# Minibinder mutations against a putative restriction endonuclease domain-containing protein

The target was a putative restriction endonuclease domain-containing protein from Cyanobacteriota.

Target sequence: MPTAQTHSQDSVILLHNKSWQDFEQMDRLFSEVKRRLSFYQGTIELRMPGQDHKVFSGIIAFLLGLYCLDKGVWFLPTGSFTQKKPPEAAAEADESYCFGSRKPIPDLAIEIIFTSGSESKLLKYQALGVLEVWFWEDGVFKLYRLSDNGYQAIQSSLIPGLEDLDIQLLSRCVLIAETDMQTAVNELRKGI

Starting binder sequence: DDFEEFLRALLAVYRFARDRAERNGDGEDERFVFEFEFAGKLVRVIANIDADGNIEIIVDDDR

In silico complex, binder last:
């Protein structure tokens, strides 16, 4: 296998017209594969994150955590823990967080997108009641806030404690951190 | 059973796409279509491989 590529391979499998029981069977049969599995309205999505995906996930978790610690924001990283609302929905984000207090449903879910993304990714989180969803795609964050009519695109977080987080700065820091974490940290702290 | 046969076919397509993506590297976008029959119903499995080697597999068992 070639190991010289700097670019990892993400894989996505989409199954349509499936039942919750089909999802549970697939969840069991793929339990030994490192993967993210979700279900909504008959669609099963199985994601197998590549190495670059995991690197960005770790960088984002670290930098967001650093911001929260520096600003005195209470947070609990809940990781990629699978949230389920049988028989309607299941989702496993790349990162998730509670802010202010522990909650049964995270306030924030983050997904890293290397394959084509779509609005359908939001519908599973809407069914679960996740307050904000952030996508990292093509070097930028796209933020969505849950409203009565579904998710709305937003430019800055509305989560208490994150309102002053400069998303453009964070995006630049994530990209810098890929090669130089110390510089990324220094830049993030200049904007705090 | 029929679901297990389906999953085996799906894994075979995934392995094909993975092996293809590894050899193709920074190639062009590619699309492969596979057709299977399960329980008398035609099932299409589409493997999309982008230029970066990311894989998307879509199962379209119509309608």
């Amino acid at each position: 296998m070639p190991t010289a590529q700097t670019h990892s391979q993400d894989s996505v499998i989409l199954l349509h017209n499936k039942s919750w029981q089909d999802f549970e069977q697939m969840d069991r049969l793929f339990s030994e594969v490192k993967r993210r599995l979700s279900f909504y309205q008959g669609t099963i999505e199985l994601r197998m994150p590549g190495q670059d995906h995991k690197v960005f996930s770790g960088i984002i978790a670290f930098l967001l955590g650093l911001y929260c610690l520096d600003k005195g924001v209470w947070f609990l990283p809940t990781g990629s823990f699978t949230q389920k609302k049988p028989p309607e929905a299941a989702a496993e984000a790349d990162e998730s967080y509670c802010f202010g207090s522990r909650k049964p449903i995270p306030d924030l879910a983050i997904e890293i997108i290397f394959t084509s993304g779509s609005e359908s990714k939001l519908l599973k989180y809407q069914a679960l009641g996740v307050l904000e969803v952030w996508f990292w795609e093509d070097g930028v964050f796209k933020l969505y806030r849950l409203s009565d009519n579904g998710y709305q695109a937003i430019q800055s977080s509305l989560i208490p404690g994150l309102e002053d987080l400069d998303i453009q700065l964070l995006s630049r820091c994530v990209l810098i951190a890929e090669t130089d974490m110390q510089t990324a940290v220094n830049e993030l702290r200049k904007g705090i | 059973d029929d679901f297990e046969e389906f999953l085996r076919a799906l894994l075979a397509v995934y392995r094909f796409a993975r092996d293809r993506a590894e050899r193709n590297g920074d190639g062009e976008d590619e699309r492969f279509v596979f057709e299977f029959e399960f329980a008398g119903k035609l099932v299409r499995v589409i493997a999309n491989i982008d230029a970066d080697g990311n894989i998307e597999i879509i199962v379209d068992d119509d309608r």

All structures and effects on binding were computed predictions, not measurements.

## Round 1: A39Q

Taken on its own, A39Q was predicted to be binding-neutral. Neither alanine nor glutamine made lasting contact with the target from this binder loop. Elsewhere, binder F6 lost its contact with target L15, and binder N54 with target F114, at no evident cost. The starting design remained the template.

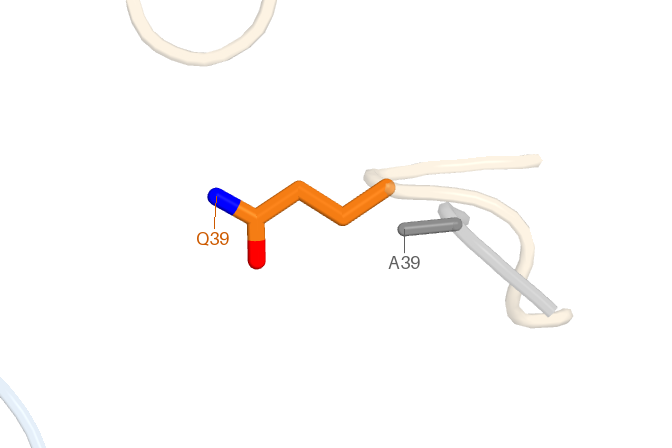
A39Q, with no target residue near enough to draw; close-ups show old side chains in gray, new ones in orange and target residues in blue. In every panel, a dashed line is a polar contact in that particular model; a bond that most other predictions lack is treated as absent in the text.

## Round 2: L11M, R18K, D52R

For the binder carrying L11M, R18K and D52R, predicted association was favored over the template. In helix 1, M11 reached target F30, which leucine had not engaged, while position 18 stayed off the interface. Loop residue D52 had only grazed target H7 and S8, whereas R52 formed a salt bridge with target D138. Either the flexible methionine or the new charge pair could explain the gain. All three mutations were carried forward.

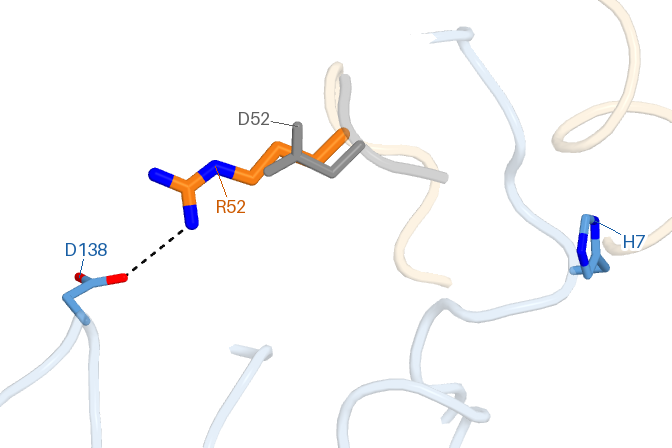
D52R with target H7 and D138.

## Round 3: E4D, F6M, A21K

The E4D, F6M, A21K variant was predicted to engage the target far less strongly than the template did, and was discarded. In the template's helix 1, F6 lay against target L15, E4 brushed target L29 and A21 had no stable partner. The variant could not be placed reliably, so its contacts were unknown. Loss of the aromatic ring at position 6 was a plausible cause.

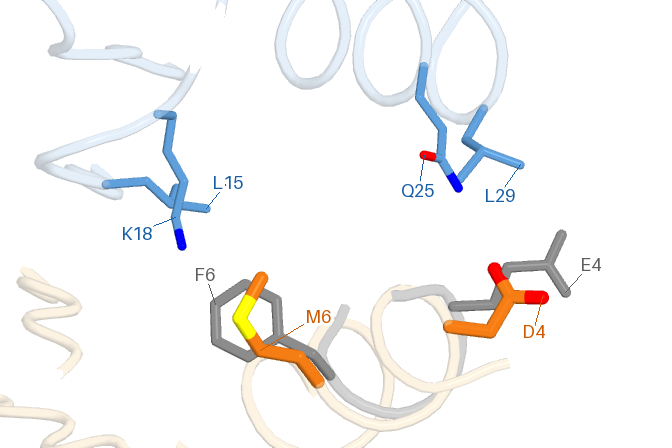
F6M and E4D with target L15, K18, Q25 and L29.

## Round 4: F3Y, L7I, I57T

Taken together, F3Y, L7I and I57T were predicted to disfavor binding strongly and were dropped. In helix 1, F3 had rested on target Q25, M26 and L29, and L7 on target L29 and F30. In strand 3, I57 had paired its backbone with target V12 and L14 while contacting target I13. No dependable binding mode remained. Added hydroxyls or altered branching may have suited these largely nonpolar sites poorly.

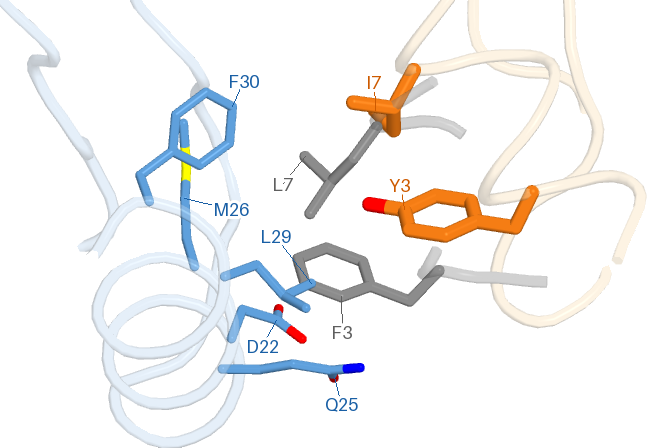
F3Y and L7I, overlaid on the template's pose, with target D22, Q25, M26, L29 and F30.

## Round 5: F3Y, E4D, E56Q

With F3Y, E4D and E56Q, computed association was disfavored relative to the template, which was retained. Binder F3 and, marginally, E4 had met the target helix around L29, while E56 in strand 3 had contacted target V12. The variant's placement was uncertain. Its setback was smaller than in rounds 3 and 4, suggesting that neither E4D nor F3Y fully explained those losses.

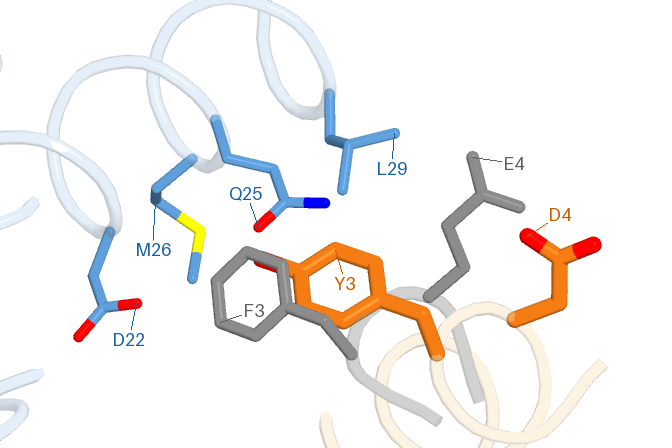
F3Y and E4D with target D22, Q25, M26 and L29.

## Round 6: Y14Q, K18E, I57G

The Y14Q, K18E, I57G variant was modelled as binding much more weakly than the template and was set aside. In binder helix 1, Y14 had lain against target S11 and M48, while binder K18 had no persistent contact. The new interface was unresolved. Glutamine offers less packing surface than tyrosine, and glycine removed the side chain facing target I13 and may have loosened strand 3.

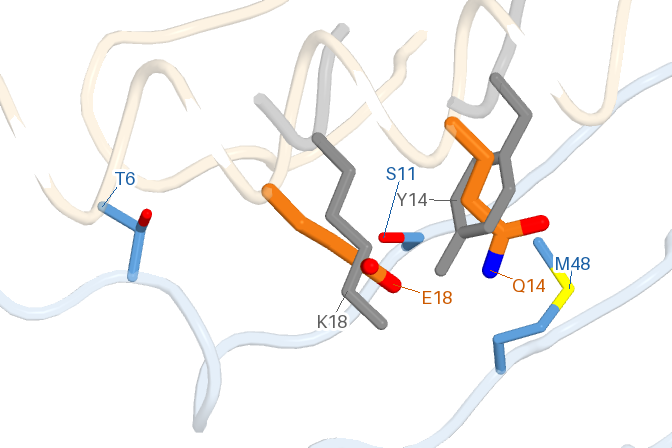
Y14Q and K18E, overlaid on the template's pose, with target T6, S11 and M48.

## Round 7: Y14S, E22L, D61Q

As a set, Y14S, E22L and D61Q were predicted to disfavor binding and were not kept. They removed the ring facing target S11 and M48, and the charge through which D61, in strand 3, paired with target K18. Binder E22, in helix 1, had only skimmed target T6 and H7. Either removal could have mattered, but no trustworthy complex emerged to distinguish them.

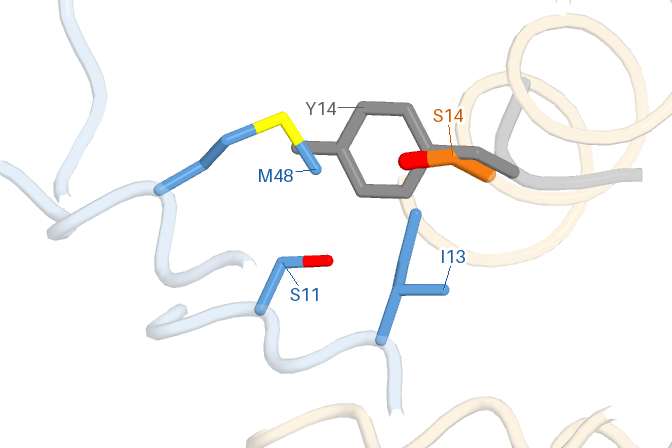
Y14S with target S11, I13 and M48.

## Round 8: G25T

For the binder carrying G25T, predicted association was on par with the template. This loop position had no consistent target contact before or after, so the added side chain apparently had nothing to act on. The template was unchanged.

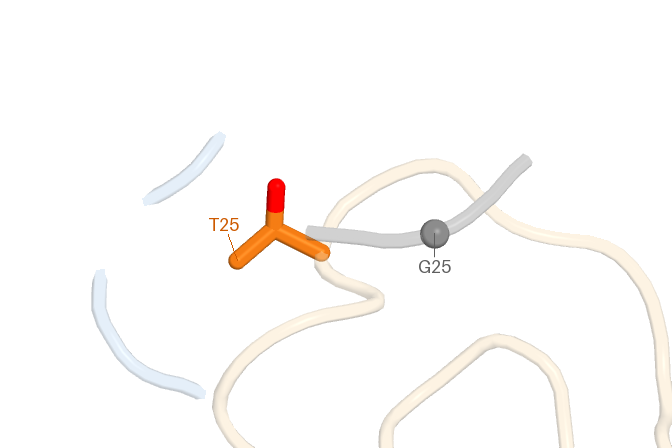
G25T, with the old binder overlaid on the new pose and no target residue near enough to draw.

## Round 9: E4Q, L7N, N24F

The E4Q, L7N, N24F variant was expected to engage the target far more weakly than the template and was rejected. Among these helix 1 residues, only L7 had made substantial contact, with target L29 and F30. The variant had no well-defined pose, but a polar amide would probably fit that hydrophobic patch poorly.

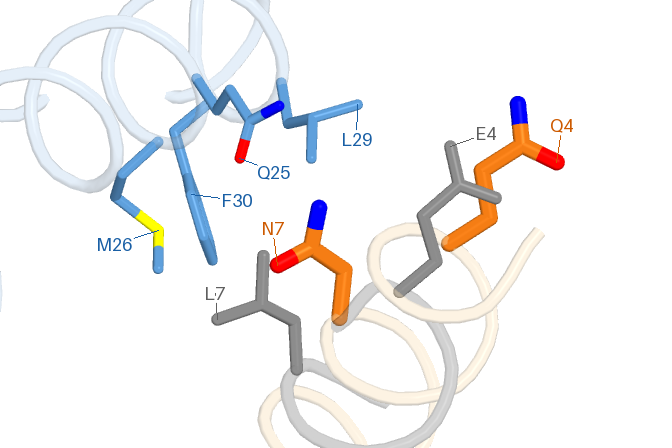
L7N and E4Q with target Q25, M26, L29 and F30.

## Round 10: F3L, F6A, R63Y

In combination, F3L, F6A and R63Y were computed to disfavor binding strongly, so the template stood. Helix 1 lost the rings that had covered target L15, Q25, M26 and L29, and the terminal loop lost an arginine lying against target N17. The variant could not be positioned with confidence; reduced hydrophobic surface was a likely contributor.

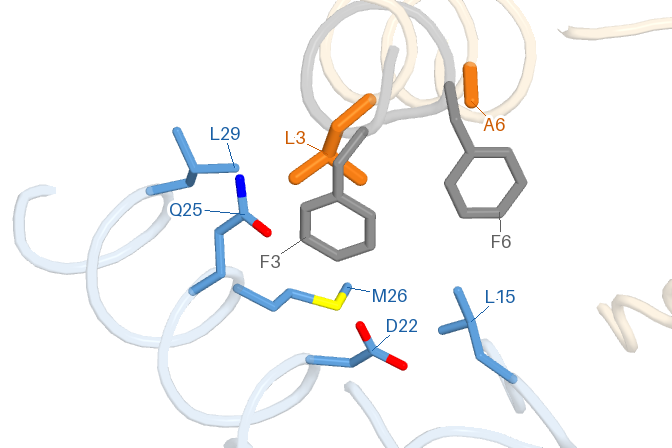
F3L and F6A with target L15, D22, Q25, M26 and L29.

## Round 11: L10K, N54Y, E56S

With L10K, N54Y and E56S, predicted association was heavily disfavored relative to the template, and none was retained. Binder L10, in helix 1, had contacted target I13. In strand 3, N54 had hydrogen-bonded to the backbone of target D10, and E56 had leaned on target V12. No reliable arrangement was found. A charge beside nonpolar I13, or loss of the asparagine's hydrogen bond, might have been responsible.

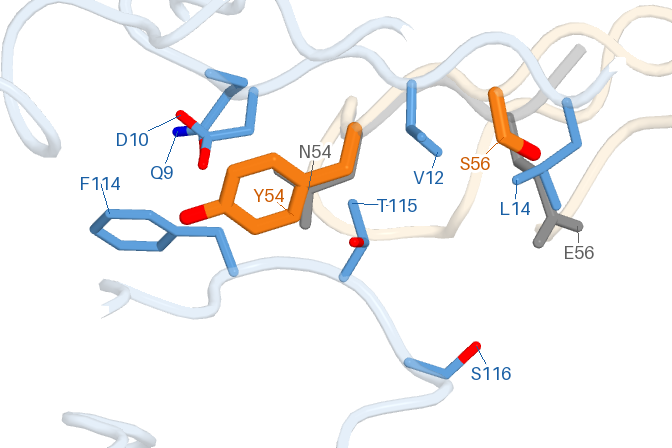
N54Y and E56S, overlaid on the template's pose, with target residues including D10, V12, L14, F114 and T115.

## Round 12: G53N

The G53N variant was predicted to engage the target about as strongly as the template did. At the start of strand 3, glycine had grazed target Q9, and asparagine grazed both Q9 and D10. Such glancing contact apparently added little, and the mutation was not adopted.

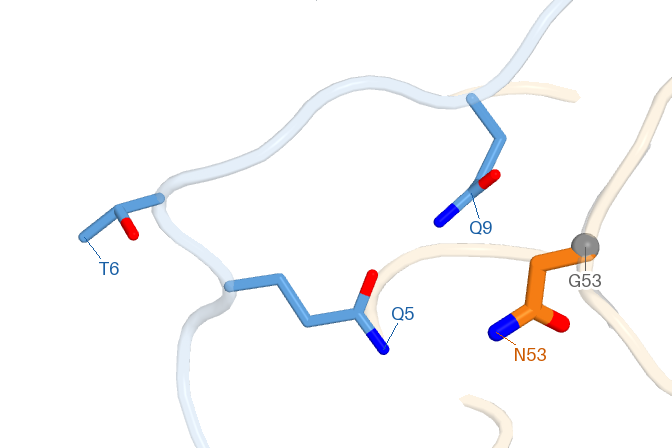
G53N with target Q5, T6 and Q9.

## Round 13: F3L, E4A, E22K

Together, F3L, E4A and E22K were predicted to weaken binding greatly and were discarded. Binder E4 and E22 had been peripheral, whereas F3 had sat against target Q25, M26 and L29. The new contacts could not be determined. The recurrence of F3L from round 10 suggested that leucine replaced the ring poorly, although it was never tested alone.

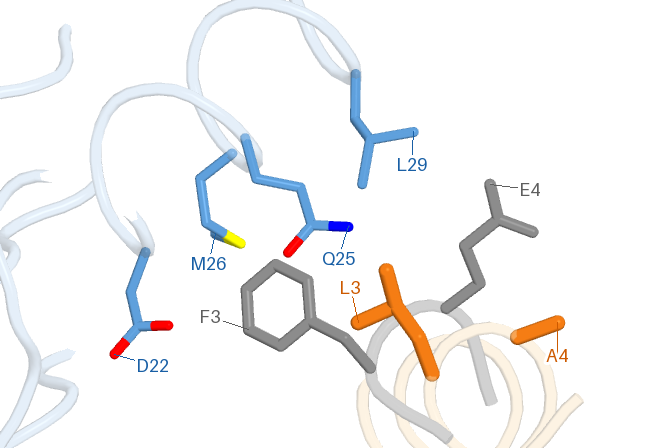
F3L and E4A with target D22, Q25, M26 and L29.

## Round 14: E4V

For the binder carrying E4V, computed association was comparable to that of the template, which was kept. Glutamate and valine both only brushed target L29. This tolerance hinted that earlier losses involving position 4 owed more to the accompanying mutations.

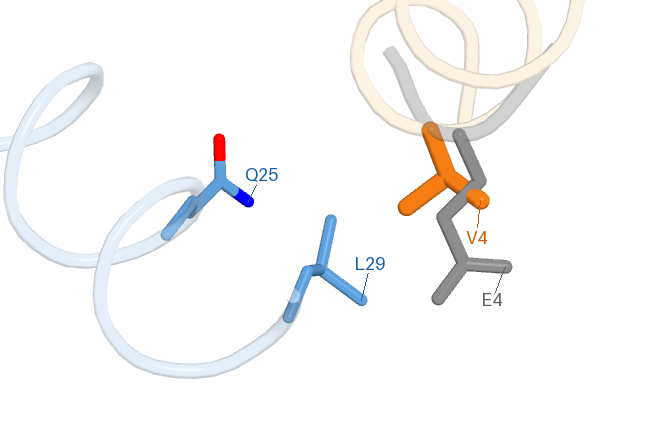
E4V with target Q25 and L29.

## Round 15: L10V

The L10V variant was predicted to engage the target far more strongly than the template did, and became the new template. Valine preserved the contact with target I13 while the contacts of its helix 1 neighbors shifted. Binder F6 gained target K18, binder L7 exchanged target F30 for M26, binder M11 gained target I13, and binder F3 lost target L29. The shorter, still nonpolar side chain may have let the helix settle more favorably against the target.

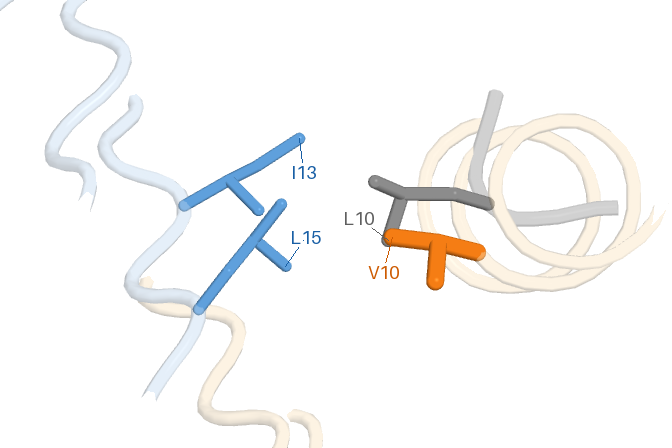
L10V with target I13 and L15.

## Round 16: L7E, Y14F, I55G

Taken as a group, L7E, Y14F and I55G were predicted to disfavor binding strongly and were dropped. Binder L7 had contacted target M26, and Y14 had hydrogen-bonded to target S11 while lying against target S11, I13 and M48. In strand 3, I55 had paired with the backbone of target D10 and V12 and contacted S11. The variant's pose was indeterminate. A charge at a nonpolar site, a missing hydroxyl and a more flexible strand were all possible causes.

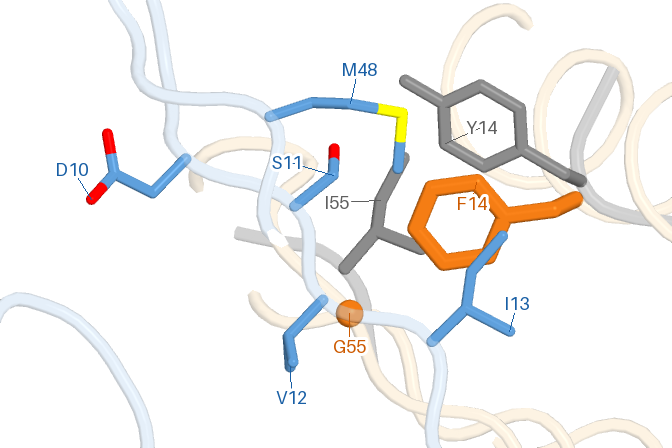
Y14F and I55G, overlaid on the template's pose, with target D10, S11, V12, I13 and M48.

## Round 17: F6Y, E56L, D60S

For the binder carrying F6Y, E56L and D60S, predicted association was favored over the template, and all three were carried forward. Y6 kept the ring's contacts with target L15 and K18. E56 had contacted only target V12, whereas L56 also reached target L14. In strand 3, S60 gave up aspartate's contact with target H16 and hydrogen bond to target N17; separately, binder M11 lost target I13. Better hydrophobic matching at position 56 may have outweighed these losses, though no mutation was isolated.

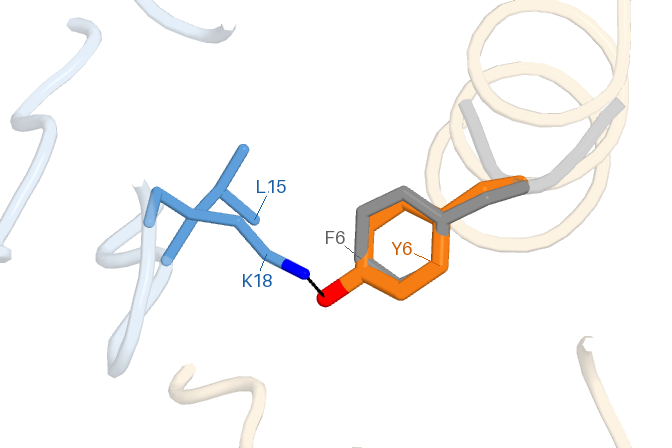
F6Y with target L15 and K18.

## Round 18: Y6R, R52H, L56N

The Y6R, R52H, L56N variant was modelled as engaging the target far less strongly than the template did, and was rejected. R6 replaced aromatic packing with a positive charge near target K18, and N56 merely skimmed target V12 and L14. Charge repulsion and poorer packing probably both contributed. Position 52 only grazed target H7 and S8 with either residue, its earlier salt bridge already being absent. Elsewhere, binder V10 regained target I13 and binder F3 lost target D22.

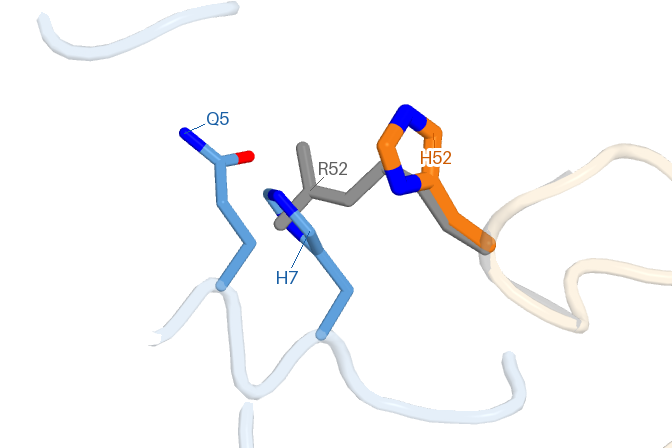
R52H with target Q5 and H7.

## Final design and target preferences

The best design came from round 17 and was predicted to bind far better than the start. It carried F6Y, L10V, L11M, R18K, D52R, E56L and D60S, and its interface was modelled with confidence.

Final binder sequence: DDFEEYLRAVMAVYRFAKDRAERNGDGEDERFVFEFEFAGKLVRVIANIDARGNILIIVSDDR

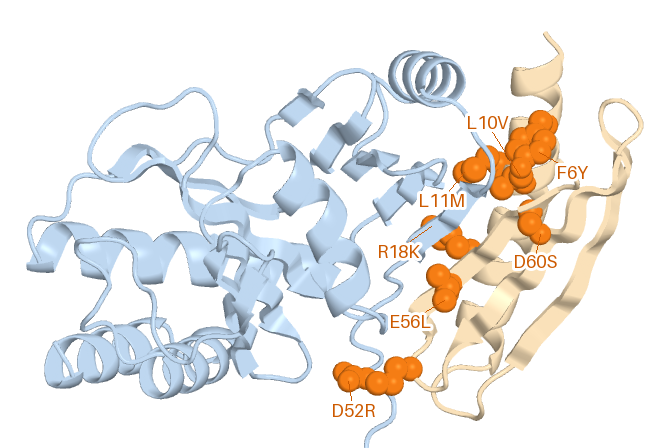
The final complex, with the target in pale blue, the binder in pale orange and side chains differing from the start as orange spheres.

The predictions favored a binder that paired strand 3 with the target's strand. Binder I55, I57 and V59 made backbone hydrogen bonds along target D10, V12, L14 and H16, while their nonpolar side chains met target S11, I13 and L15. Leucine at position 56 suited the side chains of target V12 and L14. Polar residues flanked this stretch, with binder N54 hydrogen-bonding to target S8 and D10, and acidic D61 pairing with target K18.

On helix 1, the predictions favored phenylalanine at position 3 against target D22, Q25 and M26, an aromatic ring at 6 against target L15 and K18, and tyrosine at 14 against target S11, I13 and M48. Between them, binder L7 met target M26 and binder M11 met target F30. The clearest individual preference was for valine over leucine at position 10, which finally rested on target L15.

The predictions argued against polar or charged replacements at binder positions 7 and 10, a positive charge facing target K18, removal of the helix's interface rings, and glycine at 55 or 57, although each caution rested on combined mutations. Single changes at binder positions 4, 25, 39 and 53, on or beyond the interface's rim, made little predicted difference.